# Interface mutations in a nanobody designed against an MJ1316 domain protein

The target was the bacterial MJ1316 RNA cyclic group end recognition domain-containing protein.

Target sequence: MIPIHELLNRIRWDKTYGDAEFVIGYYDRLEDRVLRVSFRELFFPEENHFSFQLVDANGELHDIPYHRVREVFRNGKLIWHREQSC

Starting nanobody, numbered sequentially rather than by an antibody scheme: QVQLVESGGGLVQPGGSLRLSCAASGFIFSDSPFTWVRQAPGKGPEWIATILADGRTKYDDSTKGRFTISRDNAKNTLYLQMTSLKPEDTALYYCAKLRPIPGSPSLMVIEYRGPGTQVTVSS

The two are predicted to dock like this:
């Protein structure tokens, strides 16, 4: 199974594979559940290969480590998944 | 119908100033938080600043003190005032409208973004 960072890099940089609708499900520690976000709505900082970014309600950047990713969908179809109970 | 259109970019000397504008239409401007983002060739996007609907602002450390985000709700326009420009500030600058993630009041994502305006800082 492909490591999550390799999958996300493929989505970012392979124009043929990445030309689709991707949804990422990640475990959010504050909400204590998996949240789903569209890949195109995310920030991927160049100097950080192990997280992506969202904006919090106070307007600050919020880093989500890749190890929190639980699922990835391509055009609505589950293409990547990890089992994680904690 | 949703539009964000940036303007005010151009060529400027190091140490110079520019004011970028982002004209918005097709949604309620005064209820929306916004961000400015820049992207240099061959690099990923870089977050500059966020302004909330209530006017609170947050800045990335690399441009803090040189760049100021502001909004004019009467004109449906977002601004980025840039001063003390450096060659490393050369990039495509775009504005983006944020929205909350459904089911999470604490996080936001980019909902709409403009095509951007080019800023080039060169002697």
């Amino acid at each position: 199974m492909i490591p999550i960072h390799e999958l996300l890099n493929r989505i970012r940089w392979d124009k043929t594979y990445g030309d689709a609708e991707f949804v990422i499900g990640y475990y959010d520690r504050l909400e204590d559940r998996v949240l789903r976000v569209s890949f195109r709505e995310l920030f991927f900082p160049e100097e950080n290969h192990f997280s992506f970014q969202l904006v919090d309600a106070n307007g600050e950047l919020h880093d989500i480590p890749y190890h929190r990713v639980r699922e990835v969908f391509r055009n609505g179809k589950l293409i990547w998944h990890r089992e994680q109970s904690c | 119908q949703v539009q964000l259109v940036e303007s005010g970019g151009g060529l400027v000397q190091p140490g110079g100033s520019l004011r970028l504008s982002c004209a918005a239409s097709g949604f309620i401007f005064s209820d929306s938080p916004f961000t400015w983002v820049r992207q240099a060739p061959g690099k990923g996007p870089e977050w500059i600043a966020t302004i909330l609907a209530d006017g609170r602002t947050k800045y990335d450390d690399s441009t803090k003190g040189r760049f100021t985000i502001s909004r004019d709700n009467a004109k449906n326009t977002l601004y980025l005032q840039m001063t003390s420009l450096k060659p490393e500030d050369t990039a495509l600058y775009y504005c983006a409208k944020l929205r909350p993630i459904p089911g999470s009041p604490s996080l936001m994502v980019i909902e709409y973004r403009g095509p951007g305006t080019q800023v080039t800082v060169s002697s």

Every structure and effect reported here was computationally predicted, not measured.

## CDR3 positions 105 to 109

The first mutant, combining P105S and L107Y, was predicted to be a probably tighter binder than the starting sequence. In CDR3, Leu107 had rested against target Leu54, Asp56 and His62. Tyrosine kept these partners, reached target Asp28 and Ile64, and hydrogen-bonded to His62. Binder Ser105 made a backbone hydrogen bond to target Glu31, which proline had only grazed. Either the larger ring or the freed backbone may have helped, and both mutations entered the parent sequence.

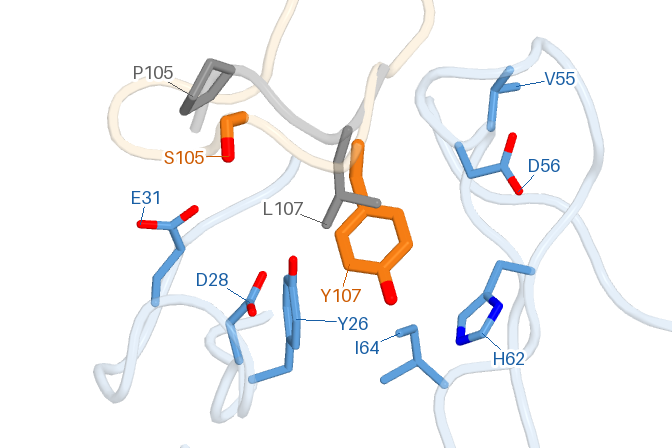
P105S and L107Y near target Asp28, Glu31, His62 and Ile64, with old side chains gray, new ones orange and target residues blue. In every panel, a dashed line is a polar contact in that particular model; the text goes by what most predictions agree on, which may be fewer bonds.

Assessed for binding to the target, the V109R mutant was predicted to bind less strongly than the parent sequence. Binder Val109 had touched target Val37 and Glu41, whereas arginine kept only Glu41 and formed no salt bridge with it. Binder Ile101 and Tyr107 also lost nonpolar contacts, which new hydrogen bonds to target Glu31 apparently did not offset. Valine was retained.

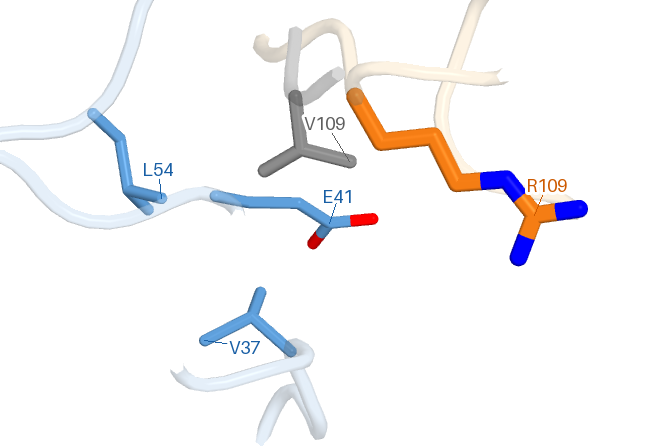
V109R beside target Val37, Glu41 and Leu54.

## CDR2 and the early part of CDR3

In this model, L52Y with R99T appeared to leave the nanobody far worse at binding. Binder Leu52 had lain against target Asn58, and binder Arg99 had formed a salt bridge with target Glu41. The mutant could not be placed reliably on the target, so the lost charge pair and the bulkier ring both remained possible causes. Neither mutation was kept.

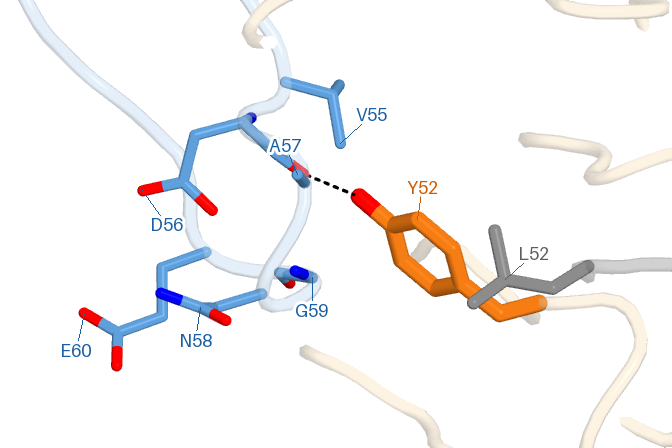
L52Y beside target Ala57, Asn58 and Gly59.

T50E was flagged for a possible large loss of predicted affinity and was discarded. Thr50 in CDR2 had sat against target Gly59 and hydrogen-bonded to its backbone. No dependable arrangement emerged for the mutant, but so close an approach to the target's main chain plausibly left little room for a longer, charged side chain.

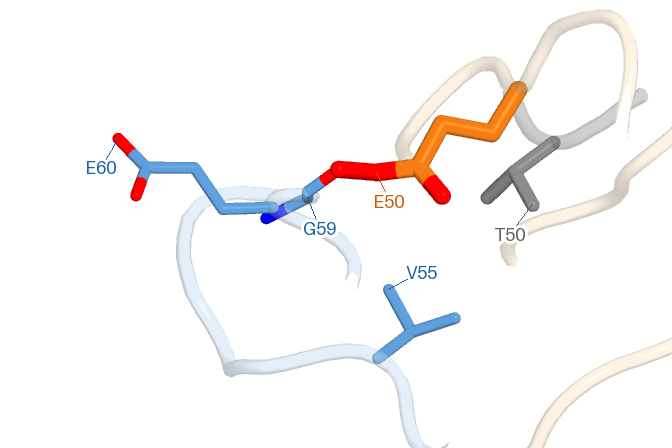
T50E near target Val55, Gly59 and Glu60.

When I101V was introduced, the computed verdict for binding was improvement. Binder Ile101 had contacted a hydrophobic patch of target Leu35, Val37 and Leu54. Valine, shorter by one carbon, kept Leu35 and Val37 but no longer reached Leu54. The contacts did not explain the gain, and the mutation joined the parent sequence.

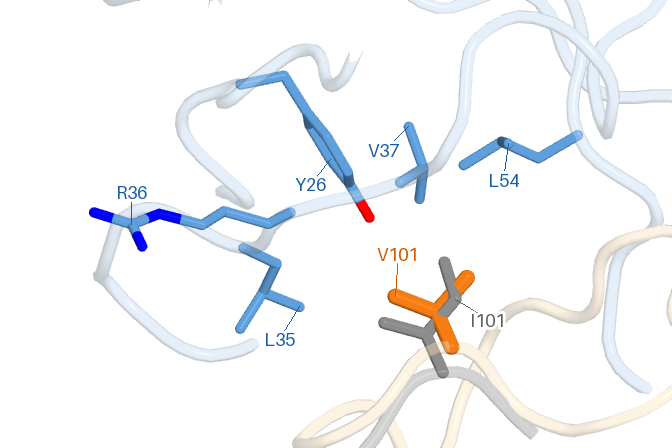
I101V with target Leu35, Val37 and Leu54.

The L52H change was predicted to hurt binding severely. Histidine gave up the contact between binder Leu52 and target Asn58 and only brushed target Ala57, while binder Tyr107 traded target Ile64 for Asp28. A rigid, polar ring may have fitted this target loop less well than leucine, which stayed.

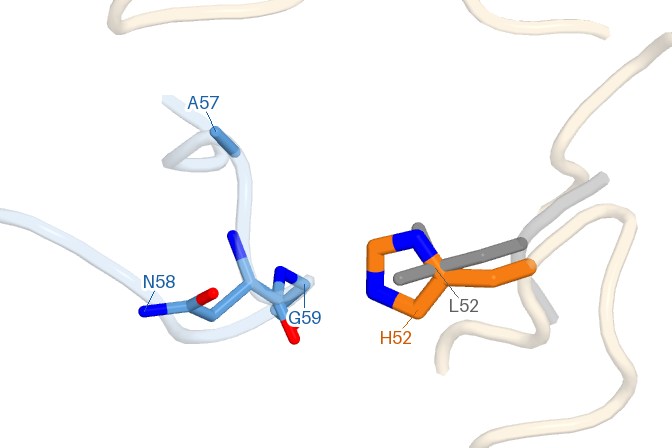
L52H alongside target Ala57, Asn58 and Gly59.

## The CDR3 tip and its flanks

S106T was flagged in the predictions as probably binding far more loosely than the parent sequence. Threonine preserved the main-chain hydrogen bond from binder Ser106 to target Ala57 and added packing and hydrogen bonds with target Glu31. However, binder Ser105 lost a hydrogen bond to that glutamate, and binder Val101 and Tyr107 lost target Leu35 and Ile64, respectively. The extra methyl group may have shifted the loop off its hydrophobic partners, and serine was kept.

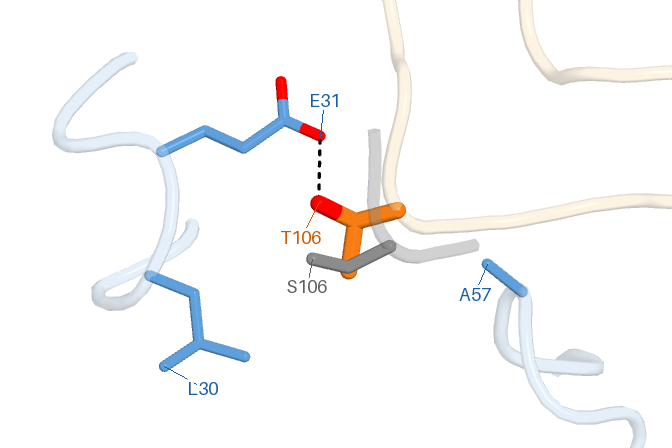
S106T near target Leu30, Glu31 and Ala57.

The mutant carrying P102G and G103R was predicted to bind about as strongly as the parent sequence. Binder position 102 remained at the fringe of the interface, and the backbone hydrogen bond from position 103 moved from target Arg33 to Glu31. Reliance on the main chain here could explain why such different side chains were tolerated. The parent sequence was unchanged.

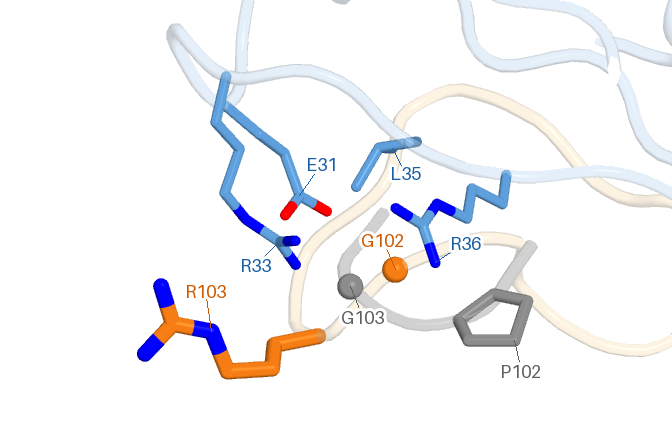
P102G and G103R with target Glu31, Arg33, Leu35 and Arg36.

As modelled, R99K with M108G seemed to make the nanobody much worse at binding, and the pair was dropped. Binder Arg99 had paired with target Glu41, while binder Met108 had held target Val55 through both packing and a main-chain hydrogen bond. The mutant's position on the target was uncertain. Lysine kept the charge with different geometry, and glycine replaced a packing side chain with flexibility, so either could have been responsible.

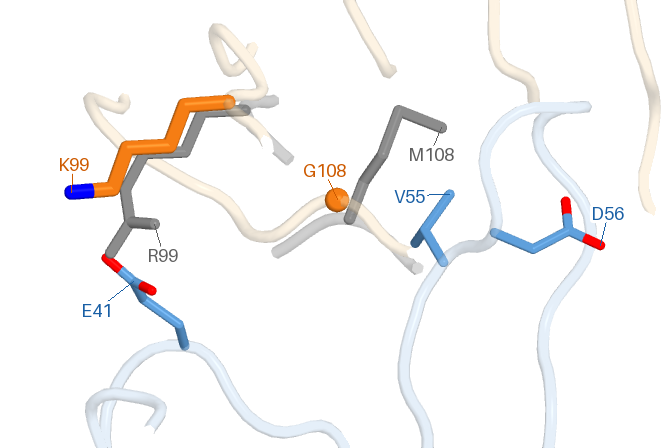
R99K and M108G near target Glu41, Val55 and Asp56.

S104N raised a flag for a possible steep fall in predicted affinity. Binder Ser104 had made only glancing contacts, whereas asparagine hydrogen-bonded to target Asp28 and lay against Glu31 and Leu35. Meanwhile, binder Val101 lost target Leu35, and binder Ser105 lost its backbone bond to target Glu31. The larger residue seemed to gain contacts at its neighbours' expense and was not adopted.

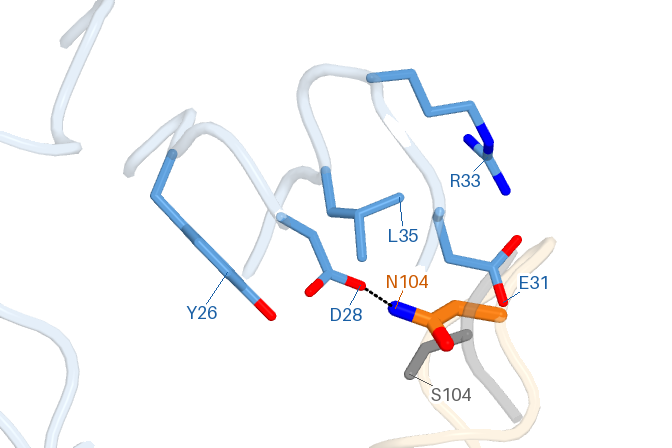
S104N among target Asp28, Glu31 and Leu35.

With S104R and M108T introduced together, the predicted verdict was severe impairment of binding. No trustworthy complex was obtained. Arginine may have crowded the space around binder position 104, or the short, branched threonine may have failed to replace methionine against target Val55. Both mutations were set aside.

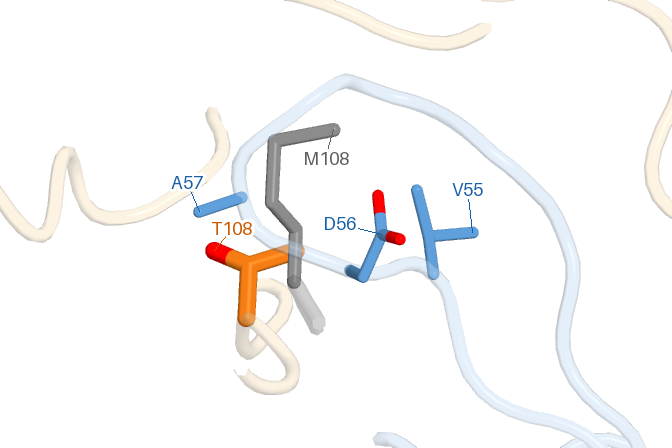
M108T beside target Val55, Asp56 and Ala57.

## The CDR2 face and the sides of CDR3

The combined K58V and V101A change hurt predicted binding badly and was not carried forward. Binder Lys58 had stretched along target Asn58, Gly59 and Glu60, and binder Val101 had covered target Leu35 and Val37. Alanine may have been too small for that hydrophobic patch, but the mutant's contacts could not be resolved, nor the two effects separated.

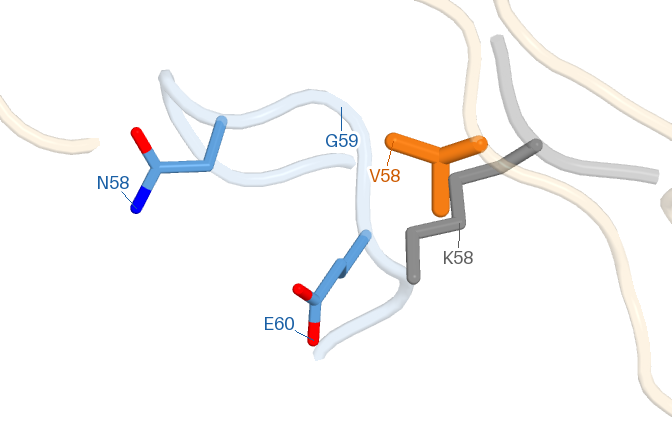
K58V near target Asn58, Gly59 and Glu60.

T50H was marked as probably much looser in predicted binding than the parent sequence. Like threonine, histidine touched target Gly59 and hydrogen-bonded to its backbone, and it also reached target Val55. Yet binder Trp47 lost target Glu60, and binder Lys58 lost target Asn58. Together with T50E, this suggested that size mattered here even when the hydrogen bond survived. Threonine remained.

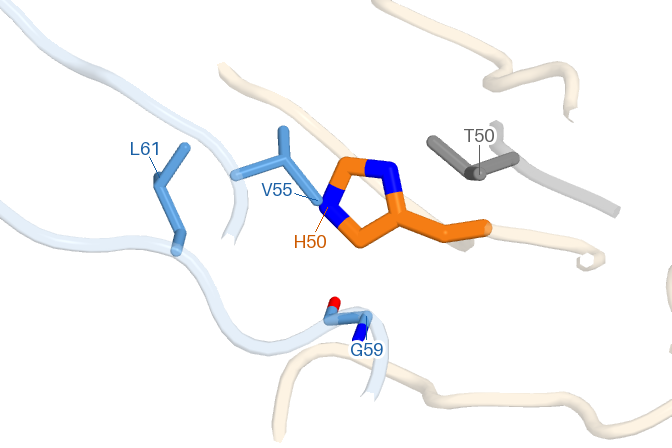
T50H with target Val55, Gly59 and Leu61.

On assessment, the mutant with Y107V and V109H was expected to bind less strongly than the parent sequence. Of the target residues around binder Tyr107, valine kept only Leu54. Binder His109 gained target Val37 and a hydrogen bond to target Glu41, but the salt bridge from binder Arg99 to that glutamate disappeared. Reduced packing and competition for the glutamate were both plausible causes, and neither mutation was retained.

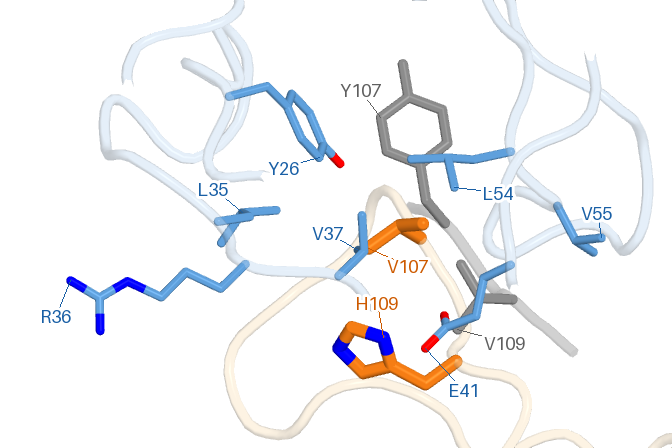
Y107V and V109H near target Val37, Glu41 and Leu54.

In the model, L52Y with I110T appeared to leave binding far weaker, and the parent sequence stood. Binder Tyr52 exchanged the contact with target Asn58 for hydrogen bonds to the backbone of Ala57 and Gly59. Binder Thr110 still touched target Phe43 and added bonds to the backbone of target Glu41. However, framework Trp47 lost target Phe43, and binder Val101 lost target Leu35. New polar bonds again seemed a poor trade for hydrophobic packing, although neither mutation could be singled out.

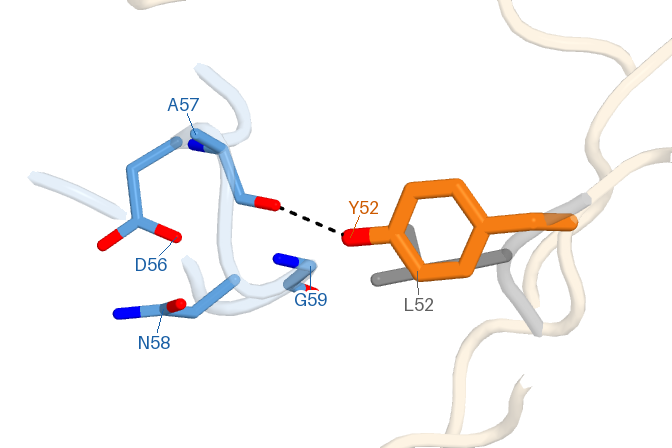
L52Y alongside target Asp56, Ala57, Asn58 and Gly59.

K58A with P102E was flagged for a possible gain in predicted affinity. Binder Ala58 kept lysine's contacts with target Gly59 and Glu60 but not Asn58. Binder Glu102 only skimmed target Leu35, much as proline had, and formed no salt bridge. These contacts offered no clear reason for the gain or for crediting either mutation, and both were adopted.

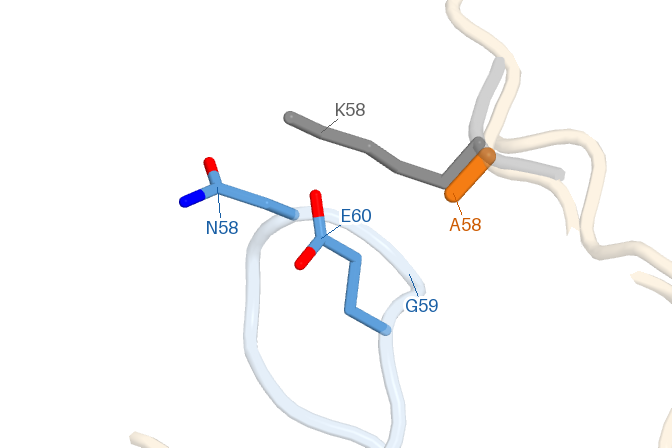
K58A beside target Asn58, Gly59 and Glu60.

## The interface as a whole

The best design carried K58A, I101V, P102E, P105S and L107Y. It was predicted to bind far better than the starting nanobody, through a confidently modelled interface.

Final sequence: QVQLVESGGGLVQPGGSLRLSCAASGFIFSDSPFTWVRQAPGKGPEWIATILADGRTAYDDSTKGRFTISRDNAKNTLYLQMTSLKPEDTALYYCAKLRPVEGSSSYMVIEYRGPGTQVTVSS

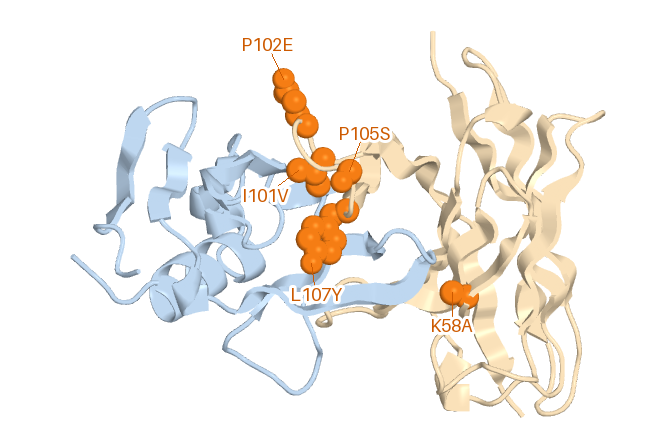
The final complex, with the target pale blue, the binder pale orange and side chains that differ from the start as orange spheres.

In CDR3, the predictions favored a large aromatic residue at 107, where tyrosine spanned target Leu30, Leu54, Asp56, His62 and Ile64, and a compact hydrophobic valine at 101 against target Leu35 and Val37. The favored designs also kept binder Arg99 paired with target Glu41, Met108 on target Val55 and a small nonpolar residue at 109, although positions 99, 107 and 108 were never changed alone. Serines at binder positions 104 to 106 suited the loop beside target Glu31 and Ala57, while 102 and 103 appeared more permissive.

In CDR2, the predictions favored a small hydrogen-bonding threonine at 50 and an aliphatic leucine at 52 against target Gly59 and Asn58, with alanine sufficient at 58. Binder Val37, Trp47 and Ile110 completed the interface around target Phe43. The predictions argued against larger residues at binder positions 50, 104, 106 and 109, against rings at 52, and generally against adding hydrogen bonds at the cost of existing hydrophobic packing.